Refining a minibinder against an Ig-like domain-containing protein

Our target was an Ig-like domain-containing protein, with this sequence: IGKAGTAKEVITRTVKVTNVGRPSMAEDRSTVTAATGMTVTPASASVVKGQSTTLTVAFQPEGVTDKSFRAVSADKTKATVSVSGMTITVNGVAAGKVNIPVVSSNGEFAAVAEITVTAS

We started from this minibinder: DRRLADFLFNRLEDLSNRAAEVMSDRRARRRLIRRIRRFRNFIRRLIRRAGRRSKQRKMFEVIEKGLNSMLKRLESADSQ

Folding the sequences together gives this model.
Amino acid sequence: IGKAGTAKEVITRTVKVTNVGRPSMAEDRSTVTAATGMTVTPASASVVKGQSTTLTVAFQPEGVTDKSFRAVSADKTKATVSVSGMTITVNGVAAGKVNIPVVSSNGEFAAVAEITVTAS
Amino acid sequence: DRRLADFLFNRLEDLSNRAAEVMSDRRARRRLIRRIRRFRNFIRRLIRRAGRRSKQRKMFEVIEKGLNSMLKRLESADSQ
Repeated sequence: IGKAGTAKEVITRTVKVTNVGRPSMAEDRSTVTAATGMTVTPASASVVKGQSTTLTVAFQPEGVTDKSFRAVSADKTKATVSVSGMTITVNGVAAGKVNIPVVSSNGEFAAVAEITVTAS
Repeated sequence: DRRLADFLFNRLEDLSNRAAEVMSDRRARRRLIRRIRRFRNFIRRLIRRAGRRSKQRKMFEVIEKGLNSMLKRLESADSQ
């Protein structure tokens, strides 16, 4: 039984995971890693009006293949948002508090960041 | 599902854009408050029905929090 398993186990690994080296380009159909969580960090932050701060989105576990998400400002008169990569840039517009809903593109994970915009 | 997530977040973003536009128009602000309340009621129904489909429940709850924040702001401005 030298290697764990036998020819049967090797066949199973070929169906799900290719051999050592590079997974054949079965175009990654067998390499999709589903997310089990999403976080937005920090969960709250302050920014001076006229300036920006950033929030970072992360999916768990590392290696998740679909990391797409959306973010919306609940009050664009207080703060606006833009997304680049895994970073949400929050631009302060006017003093006040505002929530930033964030959701994974398939709707399975969501979080809210609270932003306090200060006058100075 | 992605279609539902897109629909709901597009609607949330549209309402947020409108909220910024109605700051000086009391009549439009009151109409927007009613639209937001109707959408929130719809979201609340989704939350109640999602017990079996819990994967999207958190998305609905996050959207509701956003709608509550919009309403708190708009209703406060309207009472002044």

Nobody measured binding here: every structure and every outcome came from computational prediction.

Consider first D6→S with M70→V, which tended to worsen predicted binding. In helix 1, D6 had formed a salt bridge with the target's R70, which the short, neutral serine only grazed. In helix 3, valine rested against the target's A74 as methionine had. The lost charge pair was a plausible cause, but the two substitutions were not separated, and we kept the starting sequence as the working design.

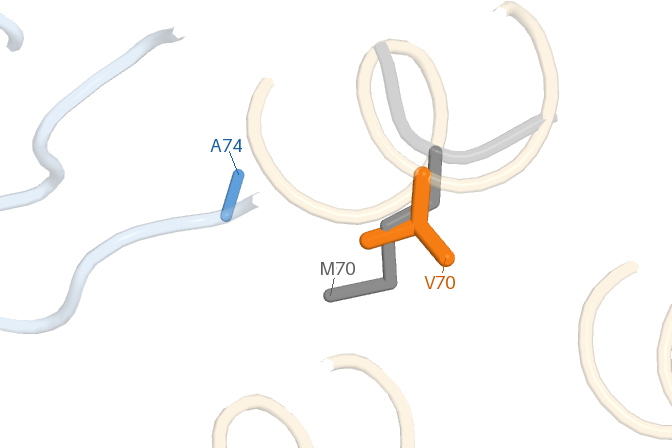
M70→V beside the target's A74, with the old binder overlaid on the new pose, the old side chain gray, the new one orange and target residues blue. Each close-up shows one of several predicted models, with close polar atoms joined by dashes; the description keeps to bonds found in a majority of the models.

Swapped into the working design, A5→G severely impaired modelled binding. This helix 1 alanine had only brushed the target's S105, N106 and G107, and glycine made no lasting contact. The binder also lost hydrogen bonds to the target's N106 and N99 and a salt bridge to its K76. Glycine may have loosened the start of the helix, so alanine stayed.

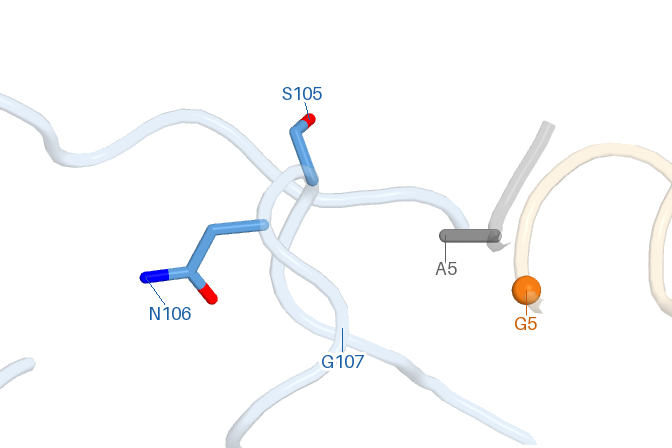
A5→G near the target's S105, N106 and G107.

Together, S16→L, N17→W and M59→Y produced much looser predicted binding than the working design. The first two, in helix 1, traded hydrogen bonds to the target's S73 backbone and K76 for nonpolar contacts, while tyrosine in helix 3 met the target's V103 and G107 as methionine had. The binder's F9 slipped off the target's P101, and its L12 off V72. Perhaps the added bulk disturbed the fit; we kept none of it.

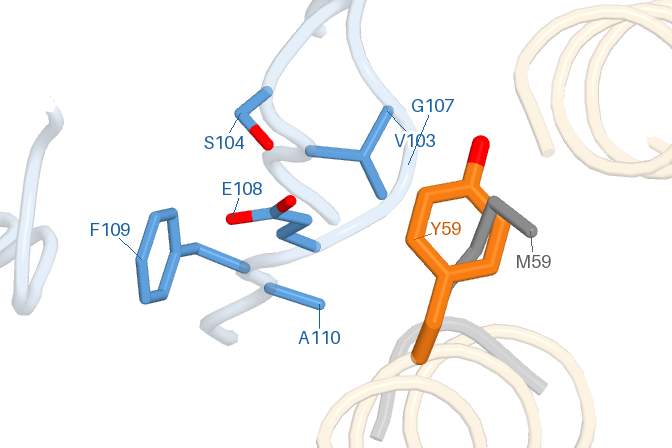
M59→Y beside the target's V103 and its S104 and G107 to A110.

The short version for K65→T: likely better binding. Lysine in helix 3 had hardly reached the target's N99 and V112, whereas threonine settled against V112. A compact, branched side chain with a methyl group probably suited that valine better than a long, charged one. Although the binder's E13 and N17 gave up some contact with the target's K76, T65 entered the working design.

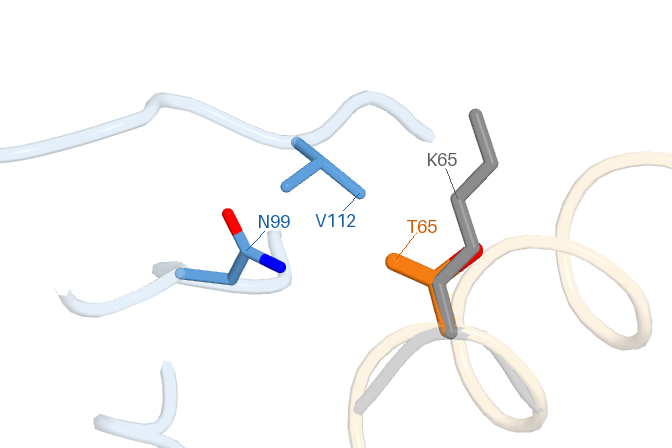
K65→T with the target's N99 and V112, the old binder overlaid on the new pose.

Once S16→A and M70→V were in the sequence, computed affinity was lower. Alanine could not make serine's hydrogen bond to the backbone of the target's S73, and leaned on the target's A74 instead, which valine at position 70 also touched. We could not assign the loss to either substitution, and the pair was dropped.

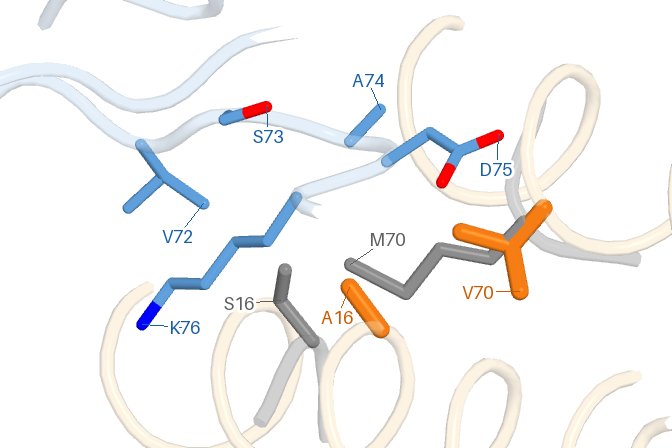
S16→A and M70→V along the target's V72 to K76.

The variant with N17→T and N68→S looked like neither a better nor a worse binder in the prediction. Threonine preserved the hydrogen bond to the target's K76, and position 68, in helix 3, had no stable contact either way. The binder's E13 switched its salt bridge from the target's R70 to K76, and its T65 left the target's V112. The working design stood.

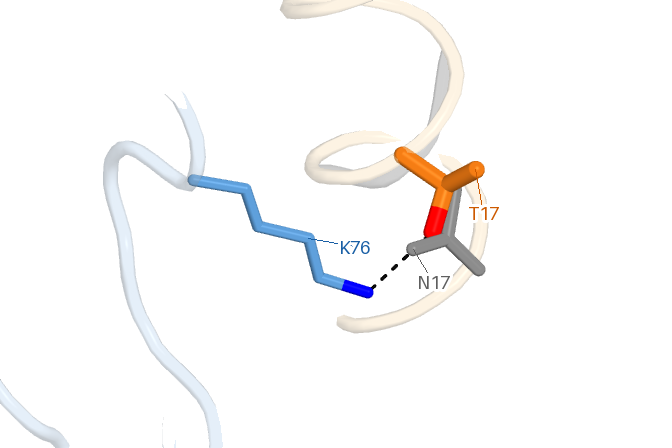
N17→T next to the target's K76.

Now consider N17→T alone, which tended to leave predicted binding where it was. Again the hydroxyl accepted the role of the amide at the target's K76, and again the binder's E13 changed partners. Either small polar residue apparently served here, and asparagine remained.

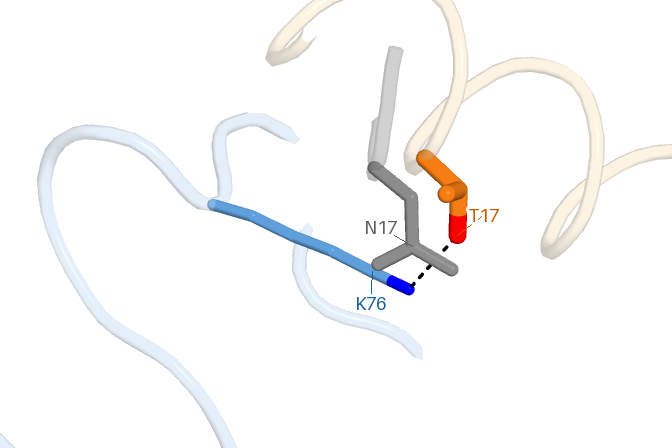
N17→T as a single substitution, with the target's K76.

Swapped in together, S16→A and S54→R boosted modelled binding. Alanine gave up the hydrogen bond to the target's S73 and only skimmed its V72, S73 and K76. Position 54, in a binder loop, made no sustained contact as serine or arginine. The contacts did not explain the gain, though alanine's liking for helices may have helped. Both substitutions joined the working design.

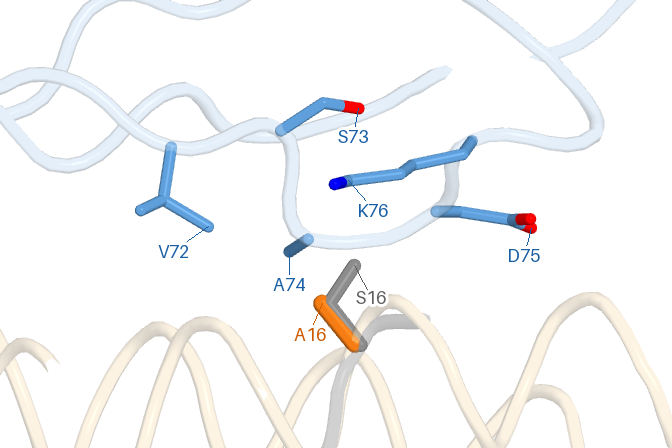
S16→A facing the target's V72 to K76.

L12→H, compared with the working design, produced looser predicted binding. Leucine in helix 1 had nestled against the target's V72 and P101, and histidine scarcely reached them. Helix 3 also lost contacts with the target's A74, N99 and A111. That hydrophobic patch seemed to prefer an aliphatic side chain to a polar ring, and leucine was retained.

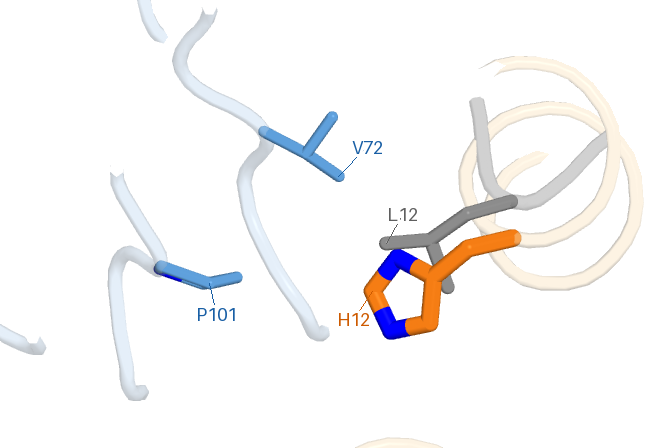
L12→H over the target's V72 and P101.

The short version for N68→S on its own: likely no change in binding. Neither residue engaged the target, which fitted that result. The backbone hydrogen bond between the binder's D1 and the target's N106 disappeared at no evident cost. We did not carry the substitution forward from this step.

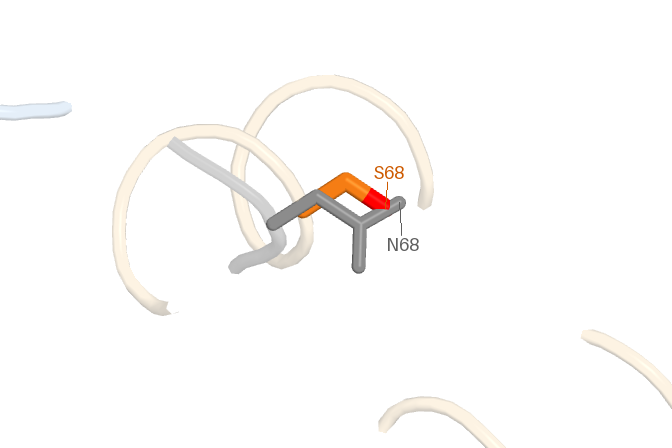
N68→S, with no target residue near enough to draw.

Once D1→M and M70→V were in place, expected affinity was far lower. At the binder's N-terminus, methionine lay against the target's G107, and the backbone hydrogen bond to N106 was gone. Valine still reached the target's A74, but the binder's L12 left the target's V72, and its Q56 left N106 and G107. Suspicion fell on the recurring valine, whose branching suits helices less well than methionine does, but it had not been tested alone. The pair was discarded.

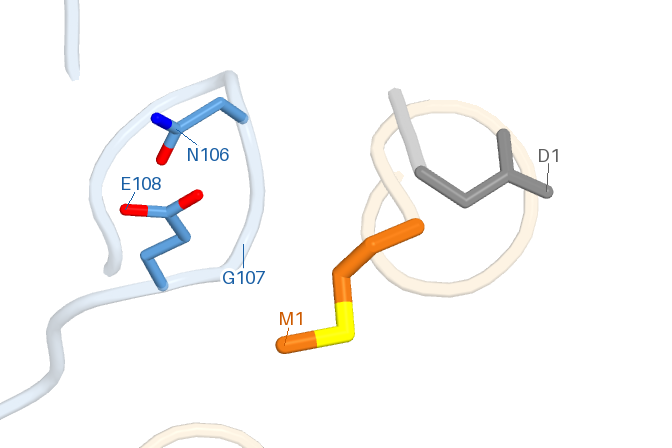
D1→M near the target's N106, G107 and E108.

The variant with K55→R, S69→G and M70→V looked like a much worse binder in the model. Loop residue 55 went from simply touching the target's E108 to forming a salt bridge with it and contacting F109. In helix 3, however, glycine lost serine's hydrogen bond to the target's N99, and valine only brushed A74. Neighboring residues with poorer helix preferences may have outweighed the new charge pair. The working design was unchanged.

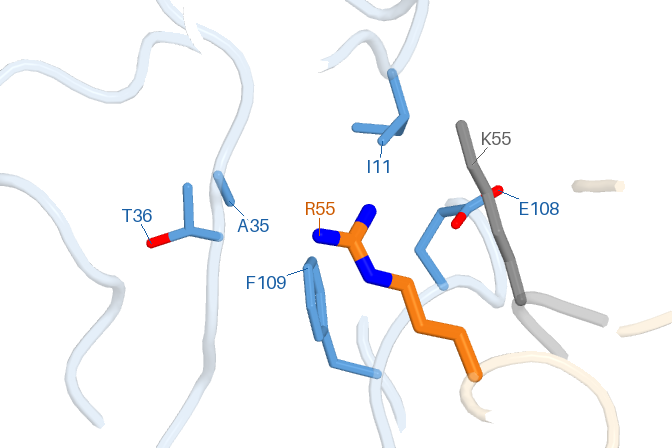
K55→R with the target's E108, F109, I11, A35 and T36, the old binder overlaid on the new pose.

Consider R52→G with M70→V, which tended to worsen predicted binding sharply. Loop position 52 had no persistent target contact before or after, and valine stayed on the target's A74. Yet the binder's L12 again came away from the target's V72, and its Q56 from N106 and G107. A floppier loop, the valine or both might have shifted the helices, and we kept neither substitution.

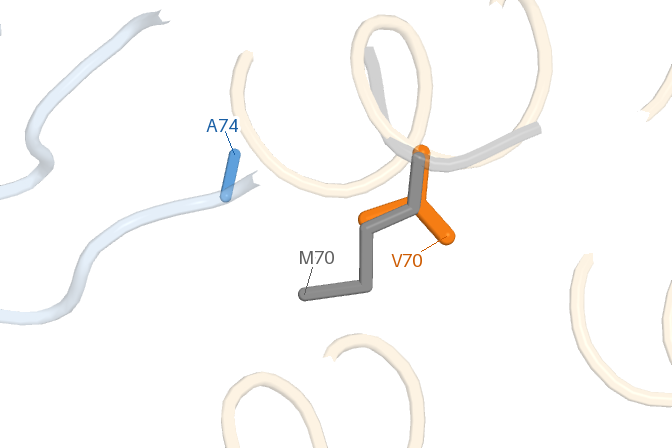
M70→V against the target's A74.

Swapped into the working design, D1→M, N17→T and K58→R did not appreciably alter computed binding. Methionine traded the backbone hydrogen bond to the target's N106 for contact with G107 and E108, and threonine held the bond to K76. In helix 3, K58 had lain against the target's A110, while arginine only skimmed A110 to V112. We passed over this set, but it showed that M1 could be tolerated.

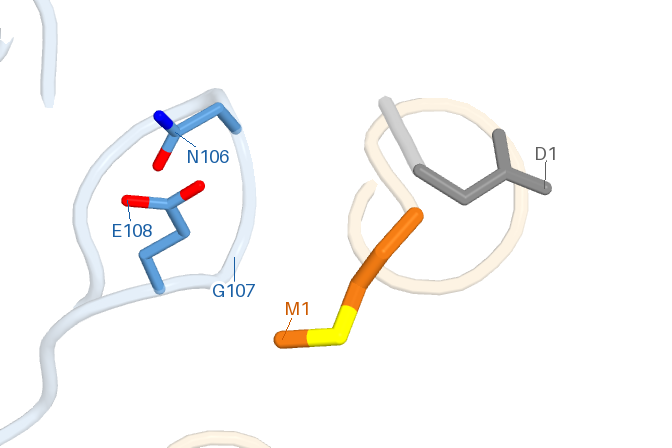
D1→M alongside the target's N106, G107 and E108.

D6→W, F9→D and M70→L together produced far looser predicted binding, and the model could no longer place the binder reliably. D6 had paired with the target's R70, M70 had rested on its A74, and F9 in helix 1 had covered its R70, A71, V72, P101 and V103. Putting a charge on that largely nonpolar surface was a likely culprit, though the variant gave no trustworthy contacts to check. All three were rejected.

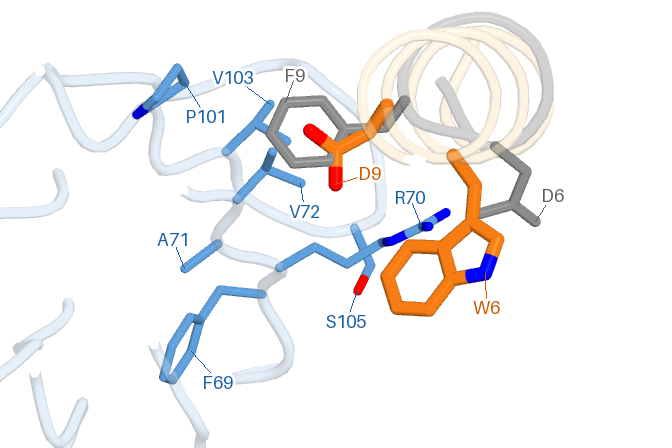
F9→D and D6→W overlaid on the earlier design's pose, with the target's F69 to V72, P101, V103 and S105.

The short version for D1→M, N68→S and R73→S: likely better binding. Methionine only grazed the target's N106, and position 68 remained out of contact. In helix 3, R73 had formed a salt bridge with the target's D75 and a hydrogen bond with T77, but sat near the positively charged K78. Serine hydrogen-bonded to D75 without that repulsion. The binder's M23 also reached the target's T77, and its S69 now rested on N99 without a hydrogen bond. Charge relief was a reasonable, unisolated explanation, and all three entered the working design.

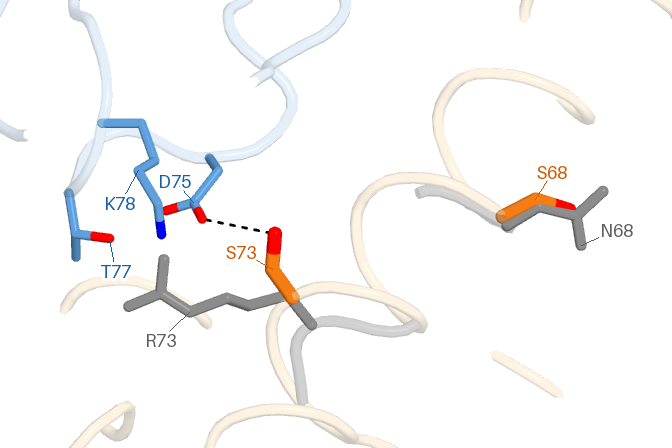
R73→S and N68→S, with the target's D75, T77 and K78.

Once K55→R, S69→G and S73→R were in the sequence, modelled affinity was much lower. R55 again formed a salt bridge with the target's E108, and G69 again lost touch with its N99. The restored R73 regained its salt bridge to the target's D75 along with its closeness to K78, while the binder's M23 left the target's T77. Repulsion and a more flexible helix could both have contributed, so the working design stayed as it was.

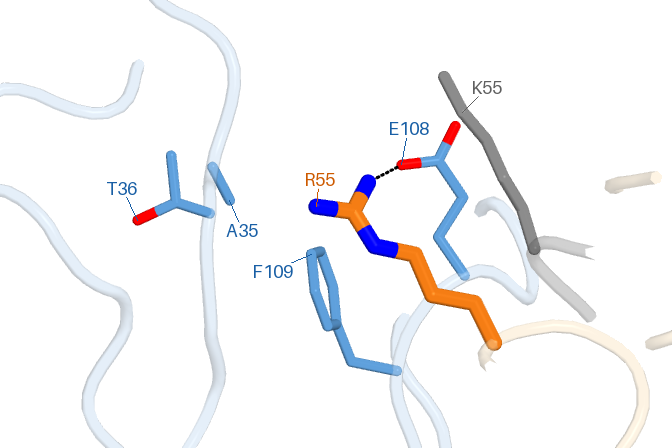
K55→R among the target's A35, T36, E108 and F109.

The variant with R26→K, I43→V and K72→G looked about equal to the working design in predicted binding. The first two sat in helix 2 and the third in helix 3, and none held a contact with the target before or after. Contacts elsewhere shifted without net effect, so even a helical glycine was tolerated here. We did not adopt them.

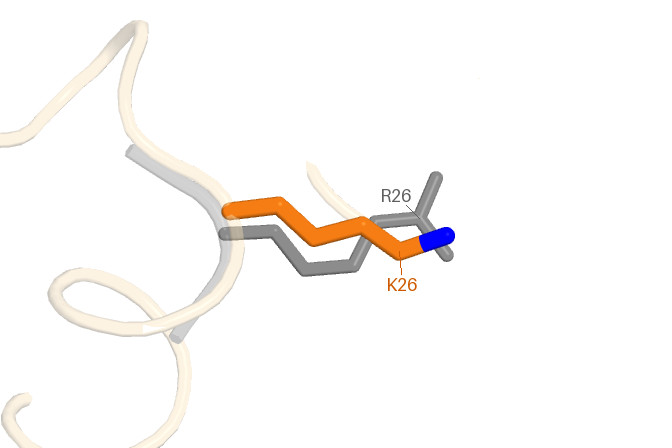
R26→K, with no target residue within drawing range.

The best design overall thus carried D1→M, S16→A, S54→R, K65→T, N68→S and R73→S. It was predicted to bind far better than the start, with a confidently modelled interface, and its sequence was: MRRLADFLFNRLEDLANRAAEVMSDRRARRRLIRRIRRFRNFIRRLIRRAGRRRKQRKMFEVIETGLSSMLKSLESADSQ

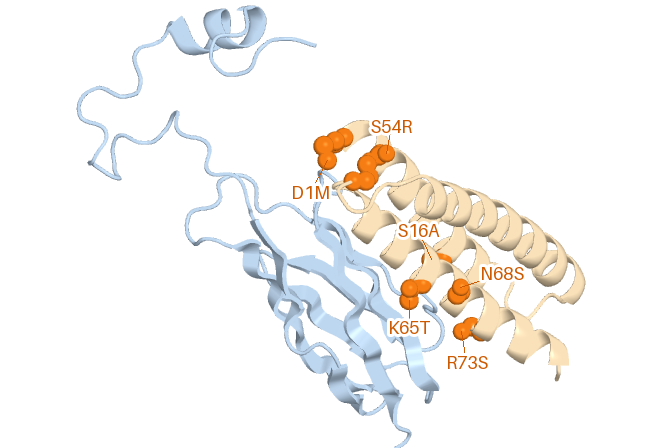
The final complex, with the target pale blue, the binder pale orange and side chains that differ from the start as orange spheres.

So what did this target want? The predictions favored nonpolar side chains from helices 1 and 3 over its strands: the binder's aromatic F9 on the target's V72 and V103, aliphatic L12 on V72 and P101, M59 on V103, V62 on P101 and A110 to V112, and compact T65 on V112. Of these, only positions 12 and 65 were tested singly, and V62 was never varied.

Around that core, the favored design set acidic D6 and E13 and polar N10 against the target's R70. It offered a small hydrogen-bonding residue, asparagine or threonine, from position 17 to the target's K76, serine from position 73 to its D75, and methionine from position 70 to its A74. Q56 held the target's loop at N106 and G107.

The predictions argued most directly against glycine at binder position 5 and histidine at 12. On the weaker evidence of combined substitutions, they also disfavored losing the acid at 6, a charge at 9, added bulk at 16, 17 and 59 together, glycine at 52 or 69, valine at 70, and arginine at 73 beside the target's K78. An extra salt bridge from position 55 to the target's E108 did not rescue any variant that gained it.